The target is the ribosomal protein uL3 glutamine methyltransferase of Bradyrhizobium diazoefficiens.

Target sequence: MARASKKTARGRAAPKLAKVGRGELVTLIDYVRYSVSRFNEAKLAFAHGTTDPVAEAAFLVCEALHLHPDQFEAFAHARVTAAEGKTLLDLIHQRVTTRKPAAYLVNKIYMRGLPFYVDERVIVPRSYIGELLDSHFGGDGEAGSLIDHPTAVERVLDLCTGSGCLAILAAYHFPNATVDAVDISKGALEVAARNVGEHGLDERVTLHRGDLFAPLGDNRYDLIITNPPYVDAEGMAALPPECRAEPKLAFDGGVDGLDVVRRILRDAPEHLTPDGGLICEIGRGRELVDEAFPELPLLWLDTEDSEGEVFWIAAADLD

Starting minibinder: MDELLEILLEVAKEFGVEDIESIEYKDGIYILTAEDVEMYLNEDGNGLVIYDGDDYYFTVEDLRR

Structure prediction before any mutation:
Amino acid sequence: MARASKKTARGRAAPKLAKVGRGELVTLIDYVRYSVSRFNEAKLAFAHGTTDPVAEAAFLVCEALHLHPDQFEAFAHARVTAAEGKTLLDLIHQRVTTRKPAAYLVNKIYMRGLPFYVDERVIVPRSYIGELLDSHFGGDGEAGSLIDHPTAVERVLDLCTGSGCLAILAAYHFPNATVDAVDISKGALEVAARNVGEHGLDERVTLHRGDLFAPLGDNRYDLIITNPPYVDAEGMAALPPECRAEPKLAFDGGVDGLDVVRRILRDAPEHLTPDGGLICEIGRGRELVDEAFPELPLLWLDTEDSEGEVFWIAAADLD
Amino acid sequence: MDELLEILLEVAKEFGVEDIESIEYKDGIYILTAEDVEMYLNEDGNGLVIYDGDDYYFTVEDLRR
């Protein structure tokens, strides 16, 4: 009768592998240090919003504990409960074993201080255009601003919108504008719709499913923003494991990375107002773009962490 | 990978797994499920055993010592 329990019949000897004791790791900073050790041991790539193992570990720990990233230092030495410790360990170990971007594990990433929902239907937002909206479209007396009066911008287009990140940032930056955002992927637009709703921008940001300009009729815009697929065939083969979880359609720019960019530059003149312009990210393809379009007076823009990965061109110069 | 599958099964044996419910290979990860045990092993040799609610992290490199 002591043998009626089937669980005691399967009693296992203590395993040779040491368990990760949740009581051994006590505070938030303990879990951050543990994570960094596992990330470095696994040689993870950090190219999806967080650019180093410490920043990513802190991001994951904060998100799992429902803390804002800015609150980490205030709570770094606070104790973690047993249930929270299990959640943190499961998340950290999933990052290592799956090699998925941290943003997909928590379904969130911050861009310019704003939160965005993400999942595997979209790339993780990381466009340099987000910084450029602040630095080159500010309008208040700074030399080098591409648009002096952001309040005069009435219509913005975001091509290849993905998660809707750039469309939403544009709506914040240009307070009097409406924004059209286009993607060919139904799944991407479902993510974008969630983000638009969570930011309260349903009346200002309109989503369209279609191939680039196709769903837009004769509409003209004061600003076209785009981060199109621009990774060439060699670059596609060299992507780290973390990029495998992202949709390939959002990366693949064809053999030389310019398939989509050529189409945008060809068709954009019919969708710009006379005083408008286009800002386009193409990554490290500047030399190829200059060779492909030698007569276009492209203005290559820099951010703090990039040089010549984004260009501007005025509507008057696209004729 | 046959070698990774052999390592996964050897680790399962150390946890006393007698009846494997499933083994799945997806996106470069072996996933083994059994009573009270869930195991993961990826192509890079990073492994995890979840046994009775506890995590046991390992690498193939460490097991080869």

Every structure and binding outcome described here was predicted by computation, not measured.

The first candidate introduced Ile29Val + Asp55Arg into the starting binder, the initial reference. Ile29 had rested against target Thr98, while Asp55, on the binder's fifth strand, paired backbones with target Val20, hydrogen-bonded to His93 and lay near the like-charged Asp90. The pair was computed to be strongly unfavorable. No reliable pose emerged, even though arginine might have been expected to complement Asp90.

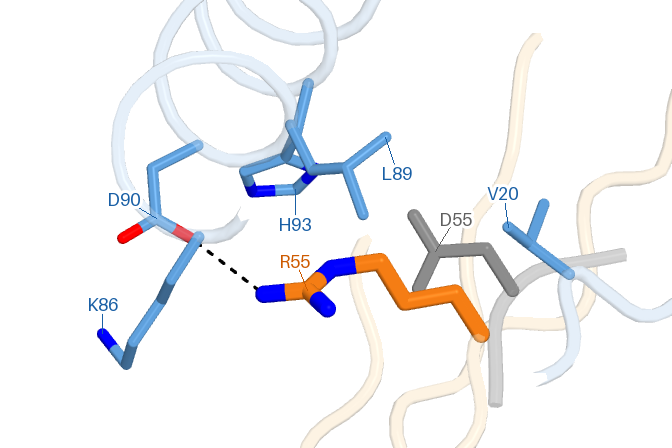
Asp55Arg near target Val20, Asp90 and His93, with the old side chain gray, the new one orange and target residues blue. Here and below, any dashes link polar atoms that lie close in one sampled model; a bond that most other predictions lack is treated as absent in the text.

Asn46Val + Tyr51Leu altered the fourth strand, where Asn46 had packed against target Ala42 and Val96, and Tyr51 against target Arg12. The change was computed to be about neutral, so the reference stayed. Val46 kept both partners, whereas Leu51 only grazed target Gly11. Contacts gained and lost elsewhere may have balanced out.

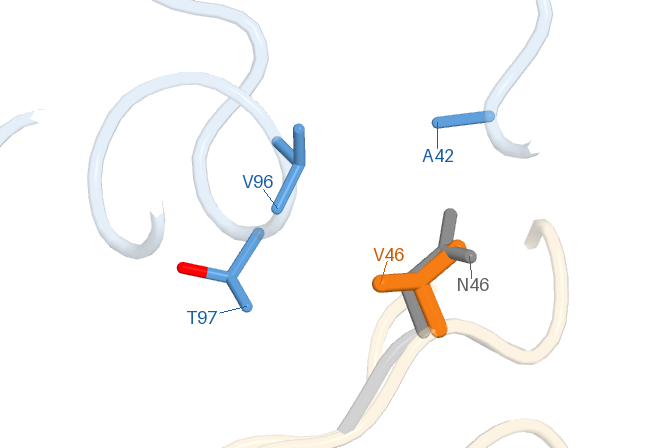
Asn46Val beside target Ala42, Val96 and Thr97.

Ile29Ser + Asn46Thr placed small hydroxyl-bearing side chains where the binder had met target Thr98 and the Ala42/Val96 patch, respectively. This was computed to be highly unfavorable, and the binder could not be placed with confidence. Serine may have offered too little nonpolar surface, although its effect could not be separated from threonine's.

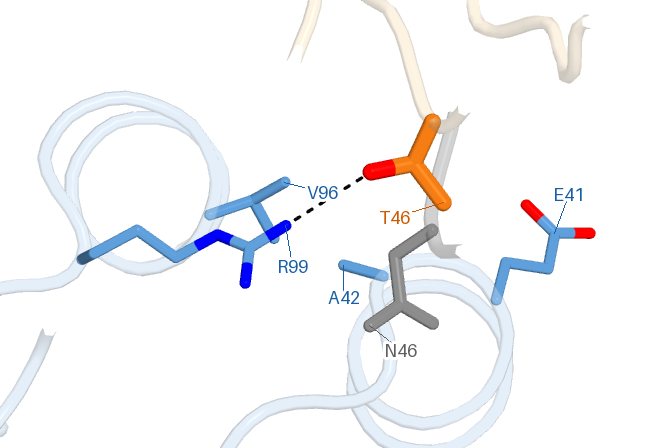
Asn46Thr among target Glu41, Ala42, Val96 and Arg99.

In Leu48Glu + Phe58Trp, the old leucine had leaned on target His93 and the phenylalanine on target Leu17. The candidate was computed to be unfavorable and gave no dependable pose. Either a partly buried charge at 48 or an oversized ring at 58 could have been responsible.

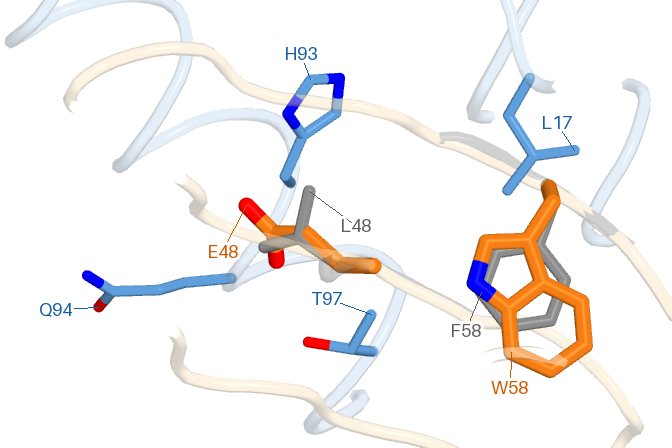
Leu48Glu + Phe58Trp laid onto the reference pose, with target Leu17, His93, Gln94 and Thr97.

Glu35Tyr + Tyr57Glu replaced a loop residue salt-bridged to target Arg10 and a ring packed against target Arg38, His93 and Val96. Together they were computed to be very unfavorable, leaving the binding mode uncertain. Losing the salt bridge, the broad aromatic contact or both was a plausible cause.

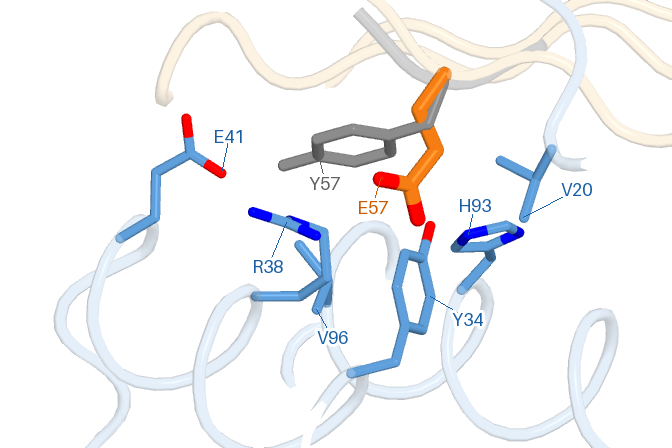
Tyr57Glu laid onto the reference pose, near target Arg38, His93 and Val96.

Leu48His changed only the fourth-strand leucine that lay against target His93. It was computed to be favorable and became the reference. Histidine retained that contact and also reached target Thr97, while binder Asp55 lost its hydrogen bond to His93 and gained packing with target Leu89. A flat, polar ring probably suited this partly polar helical surface better than leucine did.

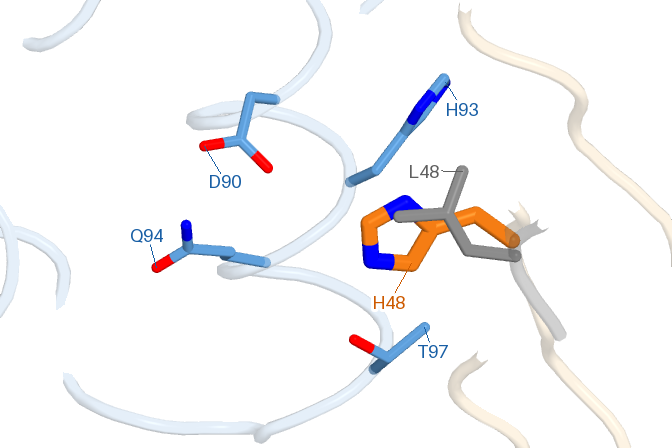
Leu48His facing target Asp90, His93, Gln94 and Thr97.

With His48 carried forward, the next candidate was Glu14Ile + Gly47Ala. Glu14, in the first helix, had only brushed target Pro15, Lys16 and Leu17, and Gly47 had barely reached target Thr97. The substitutions were computed to be strongly unfavorable, with no credible pose. Such faint contacts did not explain so large an effect.

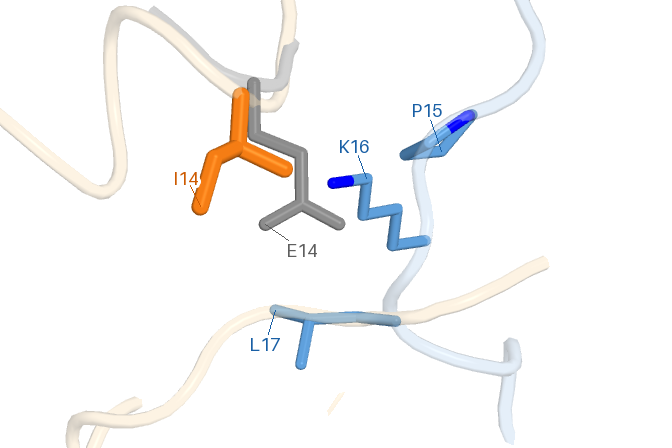
Glu14Ile laid onto the reference pose, beside target Pro15, Lys16 and Leu17.

Asp44Glu + Gly47Ala lengthened a loop residue salt-bridged to target Arg99 and again added a methyl group near target Thr97. This too was computed to be highly unfavorable, and no pose could be trusted. Because Gly47Ala appeared in both candidates, crowding or altered backbone geometry at 47 became a suspect, though it was never tested alone.

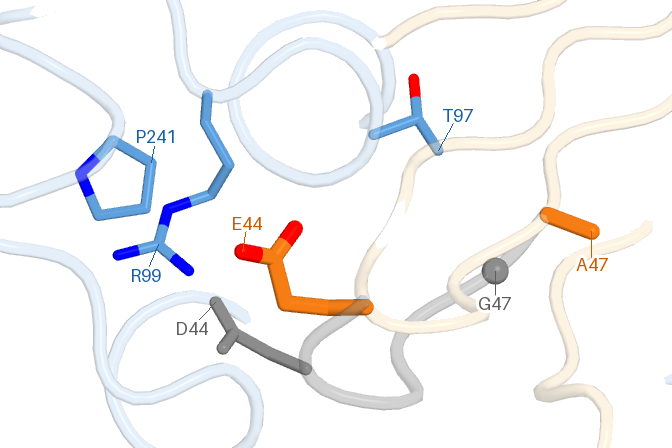
Asp44Glu + Gly47Ala near target Thr97, Arg99 and Pro241.

Asp54Ala + Phe58Asn affected the fifth strand, where Asp54 had formed a salt bridge with target Lys19 and Phe58 had covered target Leu17. The result was computed to be very unfavorable, without a well-defined complex. Removing both a charge pair and a hydrophobic contact may have loosened the strand's hold on this target loop.

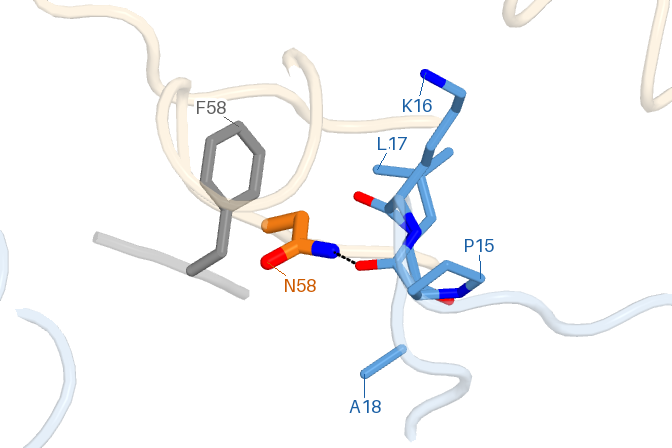
Phe58Asn next to target Pro15, Lys16, Leu17 and Ala18.

Tyr57Arg acted alone on the ring that sat against target Arg38, His93 and Val96. The substitution was computed to be unfavorable. The binder shifted: Arg57 made a backbone hydrogen bond with target Ala18 but lay near the like-charged Arg38, and binder Asn42 lost its hydrogen bonds to the backbone of target Val96 and Thr97. Since glutamate had not helped here either, lost aromatic packing was a likelier common cause than repulsion.

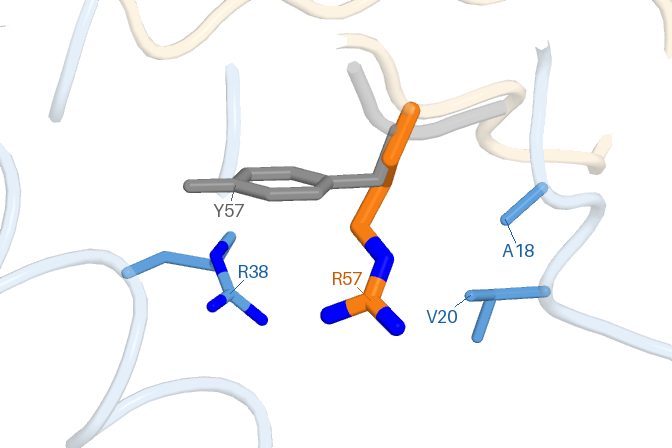
Tyr57Arg with target Ala18, Val20 and Arg38, the old binder laid onto the new pose.

Glu43Asp + Phe58Lys shortened a loop residue salt-bridged to target Arg244 and replaced the ring on target Leu17. This combination was computed to be strongly unfavorable and yielded no reliable pose. Aspartate may have fallen short of the arginine, and lysine was probably a poor partner for leucine.

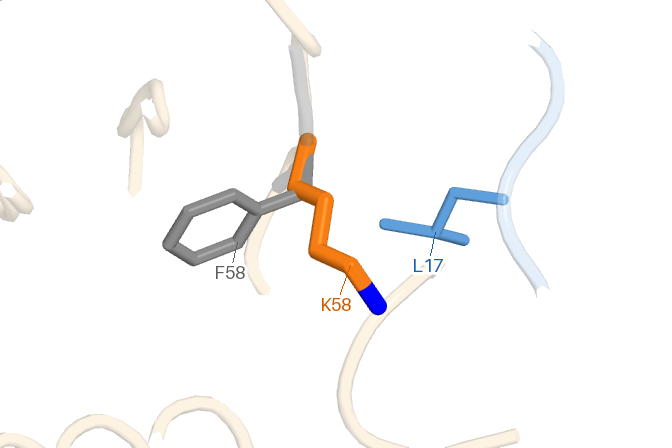
Phe58Lys beside target Leu17.

In Glu43Leu + Tyr56Phe, the glutamate was again the partner of target Arg244, and the tyrosine had stretched across target Pro15, Leu17, Ala18 and Lys19. The candidate was computed to be highly unfavorable, its placement unresolved. Phenylalanine preserved the ring, making the missing acid the more obvious suspect, but the tyrosine hydroxyl could also have mattered.

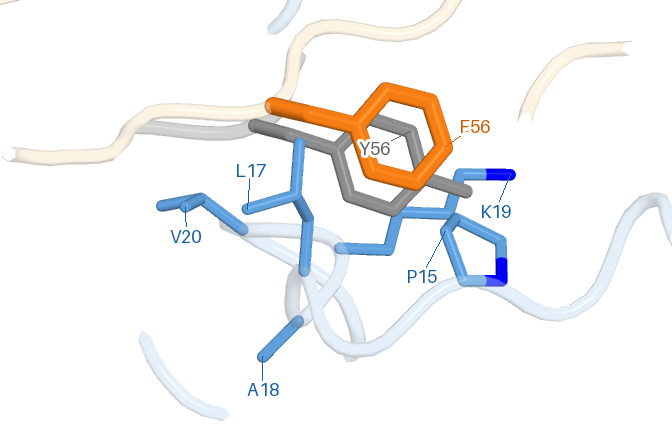
Tyr56Phe along target Pro15, Leu17, Ala18, Lys19 and Val20.

Ile29Val + Asp55Tyr revisited the isoleucine on target Thr98 and the aspartate that paired backbones with target Val20, touched Leu89 and sat near Asp90. The pair was computed to be favorable and became the reference. Tyr55 kept the backbone bond and spread over target Lys86, Leu89 and Asp90, and binder Tyr40 gained a hydrogen bond to target Gln94. Val29 only skimmed target Thr97 and Thr98. Broader packing and relief of the acid–acid repulsion plausibly helped, although neither substitution was isolated.

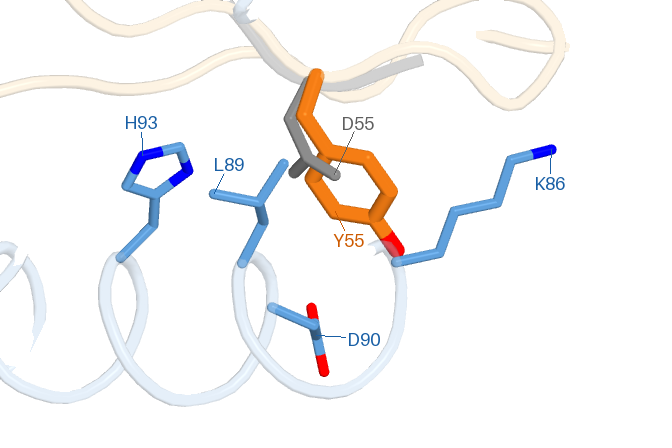
Asp55Tyr against target Lys86, Leu89, Asp90 and His93.

On that new background, Tyr56Arg replaced the ring lying along target Pro15, Leu17, Ala18 and Lys19. It was computed to be unfavorable. Arginine lost Pro15 and brought a positive charge close to Lys19, and binder Tyr40 and His48 both lost contact with target Gln94. The loop seemed to prefer tyrosine's neutral ring to a flexible cation.

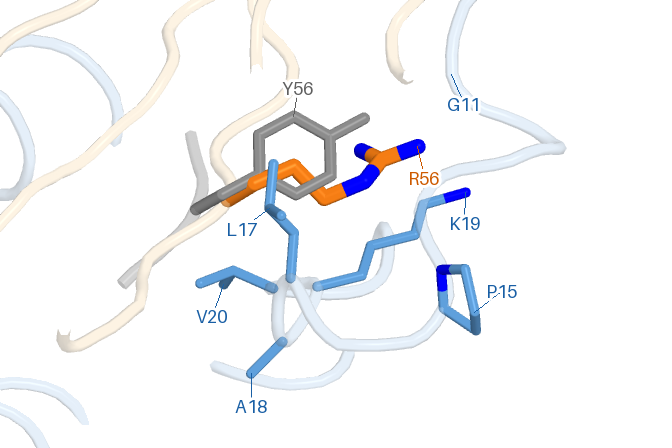
Tyr56Arg near target Pro15, Leu17, Ala18 and Lys19.

Met39Leu + Asp44Phe combined a third-strand position that had no steady target contact with the aspartate salt-bridged to target Arg99. The change was computed to be favorable, and both substitutions entered the reference. Phe44 packed against target Arg99 and Pro241, while Leu39 still made no lasting contact. A ring against arginine and proline may have outweighed the lost salt bridge, though leucine could have contributed within the binder's fold.

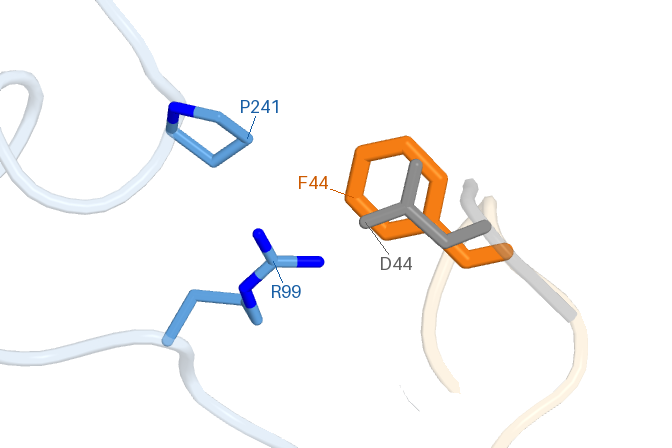
Asp44Phe with target Arg99 and Pro241.

Glu43Tyr + Tyr55Asp replaced the acid paired with target Arg244 and the ring covering target Lys86, Leu89 and Asp90. This was computed to be strongly unfavorable. Tyr43 hardly reached target Pro241, and binder Asp27 lost its backbone hydrogen bond with Arg244. Asp55 kept the bond to target Val20 and regained one to His93, but again sat near Asp90. The lost salt bridge and restored repulsion probably both counted.

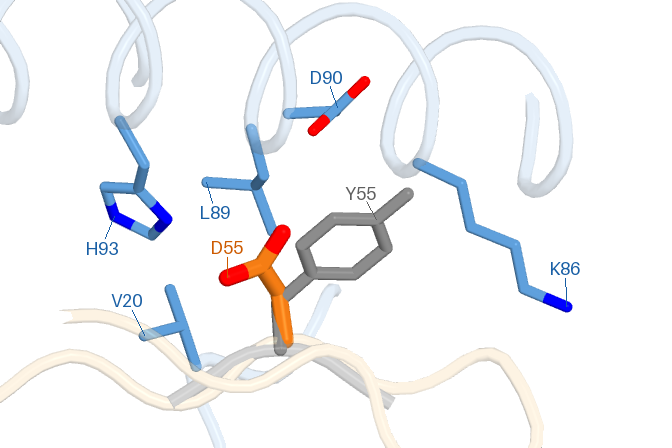
Tyr55Asp among target Val20, Lys86, Leu89, Asp90 and His93.

The best design overall carried Ile29Val + Met39Leu + Asp44Phe + Leu48His + Asp55Tyr. It was computed to be far more favorable than the start, with a confidently predicted interface.

Final minibinder: MDELLEILLEVAKEFGVEDIESIEYKDGVYILTAEDVELYLNEFGNGHVIYDGDYYYFTVEDLRR

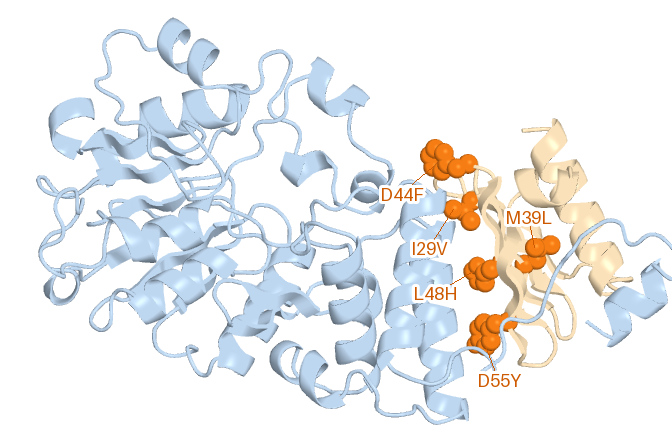
The final complex, with the target pale blue, the binder pale orange and side chains that differ from the start as orange spheres.

The predictions favored a binder whose fifth strand paired with the backbone of target Val20 and presented a run of aromatic rings: Tyr55 on target Lys86, Leu89 and Asp90, Tyr56 along target Leu17 to Lys19, Tyr57 on target Arg38, His93 and Val96, and Phe58 on target Leu17. They also favored histidine at 48, which in the final model packed against target His93, Gln94 and Thr97 and hydrogen-bonded to Thr97. Binder Tyr40 and Asn42 added hydrogen bonds to the same helical stretch. Phenylalanine at 44 appeared to suit target Arg99 and Pro241, and the acids at 43 and 54 supplied salt bridges to target Arg244 and Lys19.

The clearest things to avoid, each tested alone, were arginines at binder positions 56 and 57, where they displaced rings and approached positive target residues. The predictions also argued against replacing Glu43, Gly47 or Phe58, or returning an acid to 55, although that evidence came only from paired substitutions.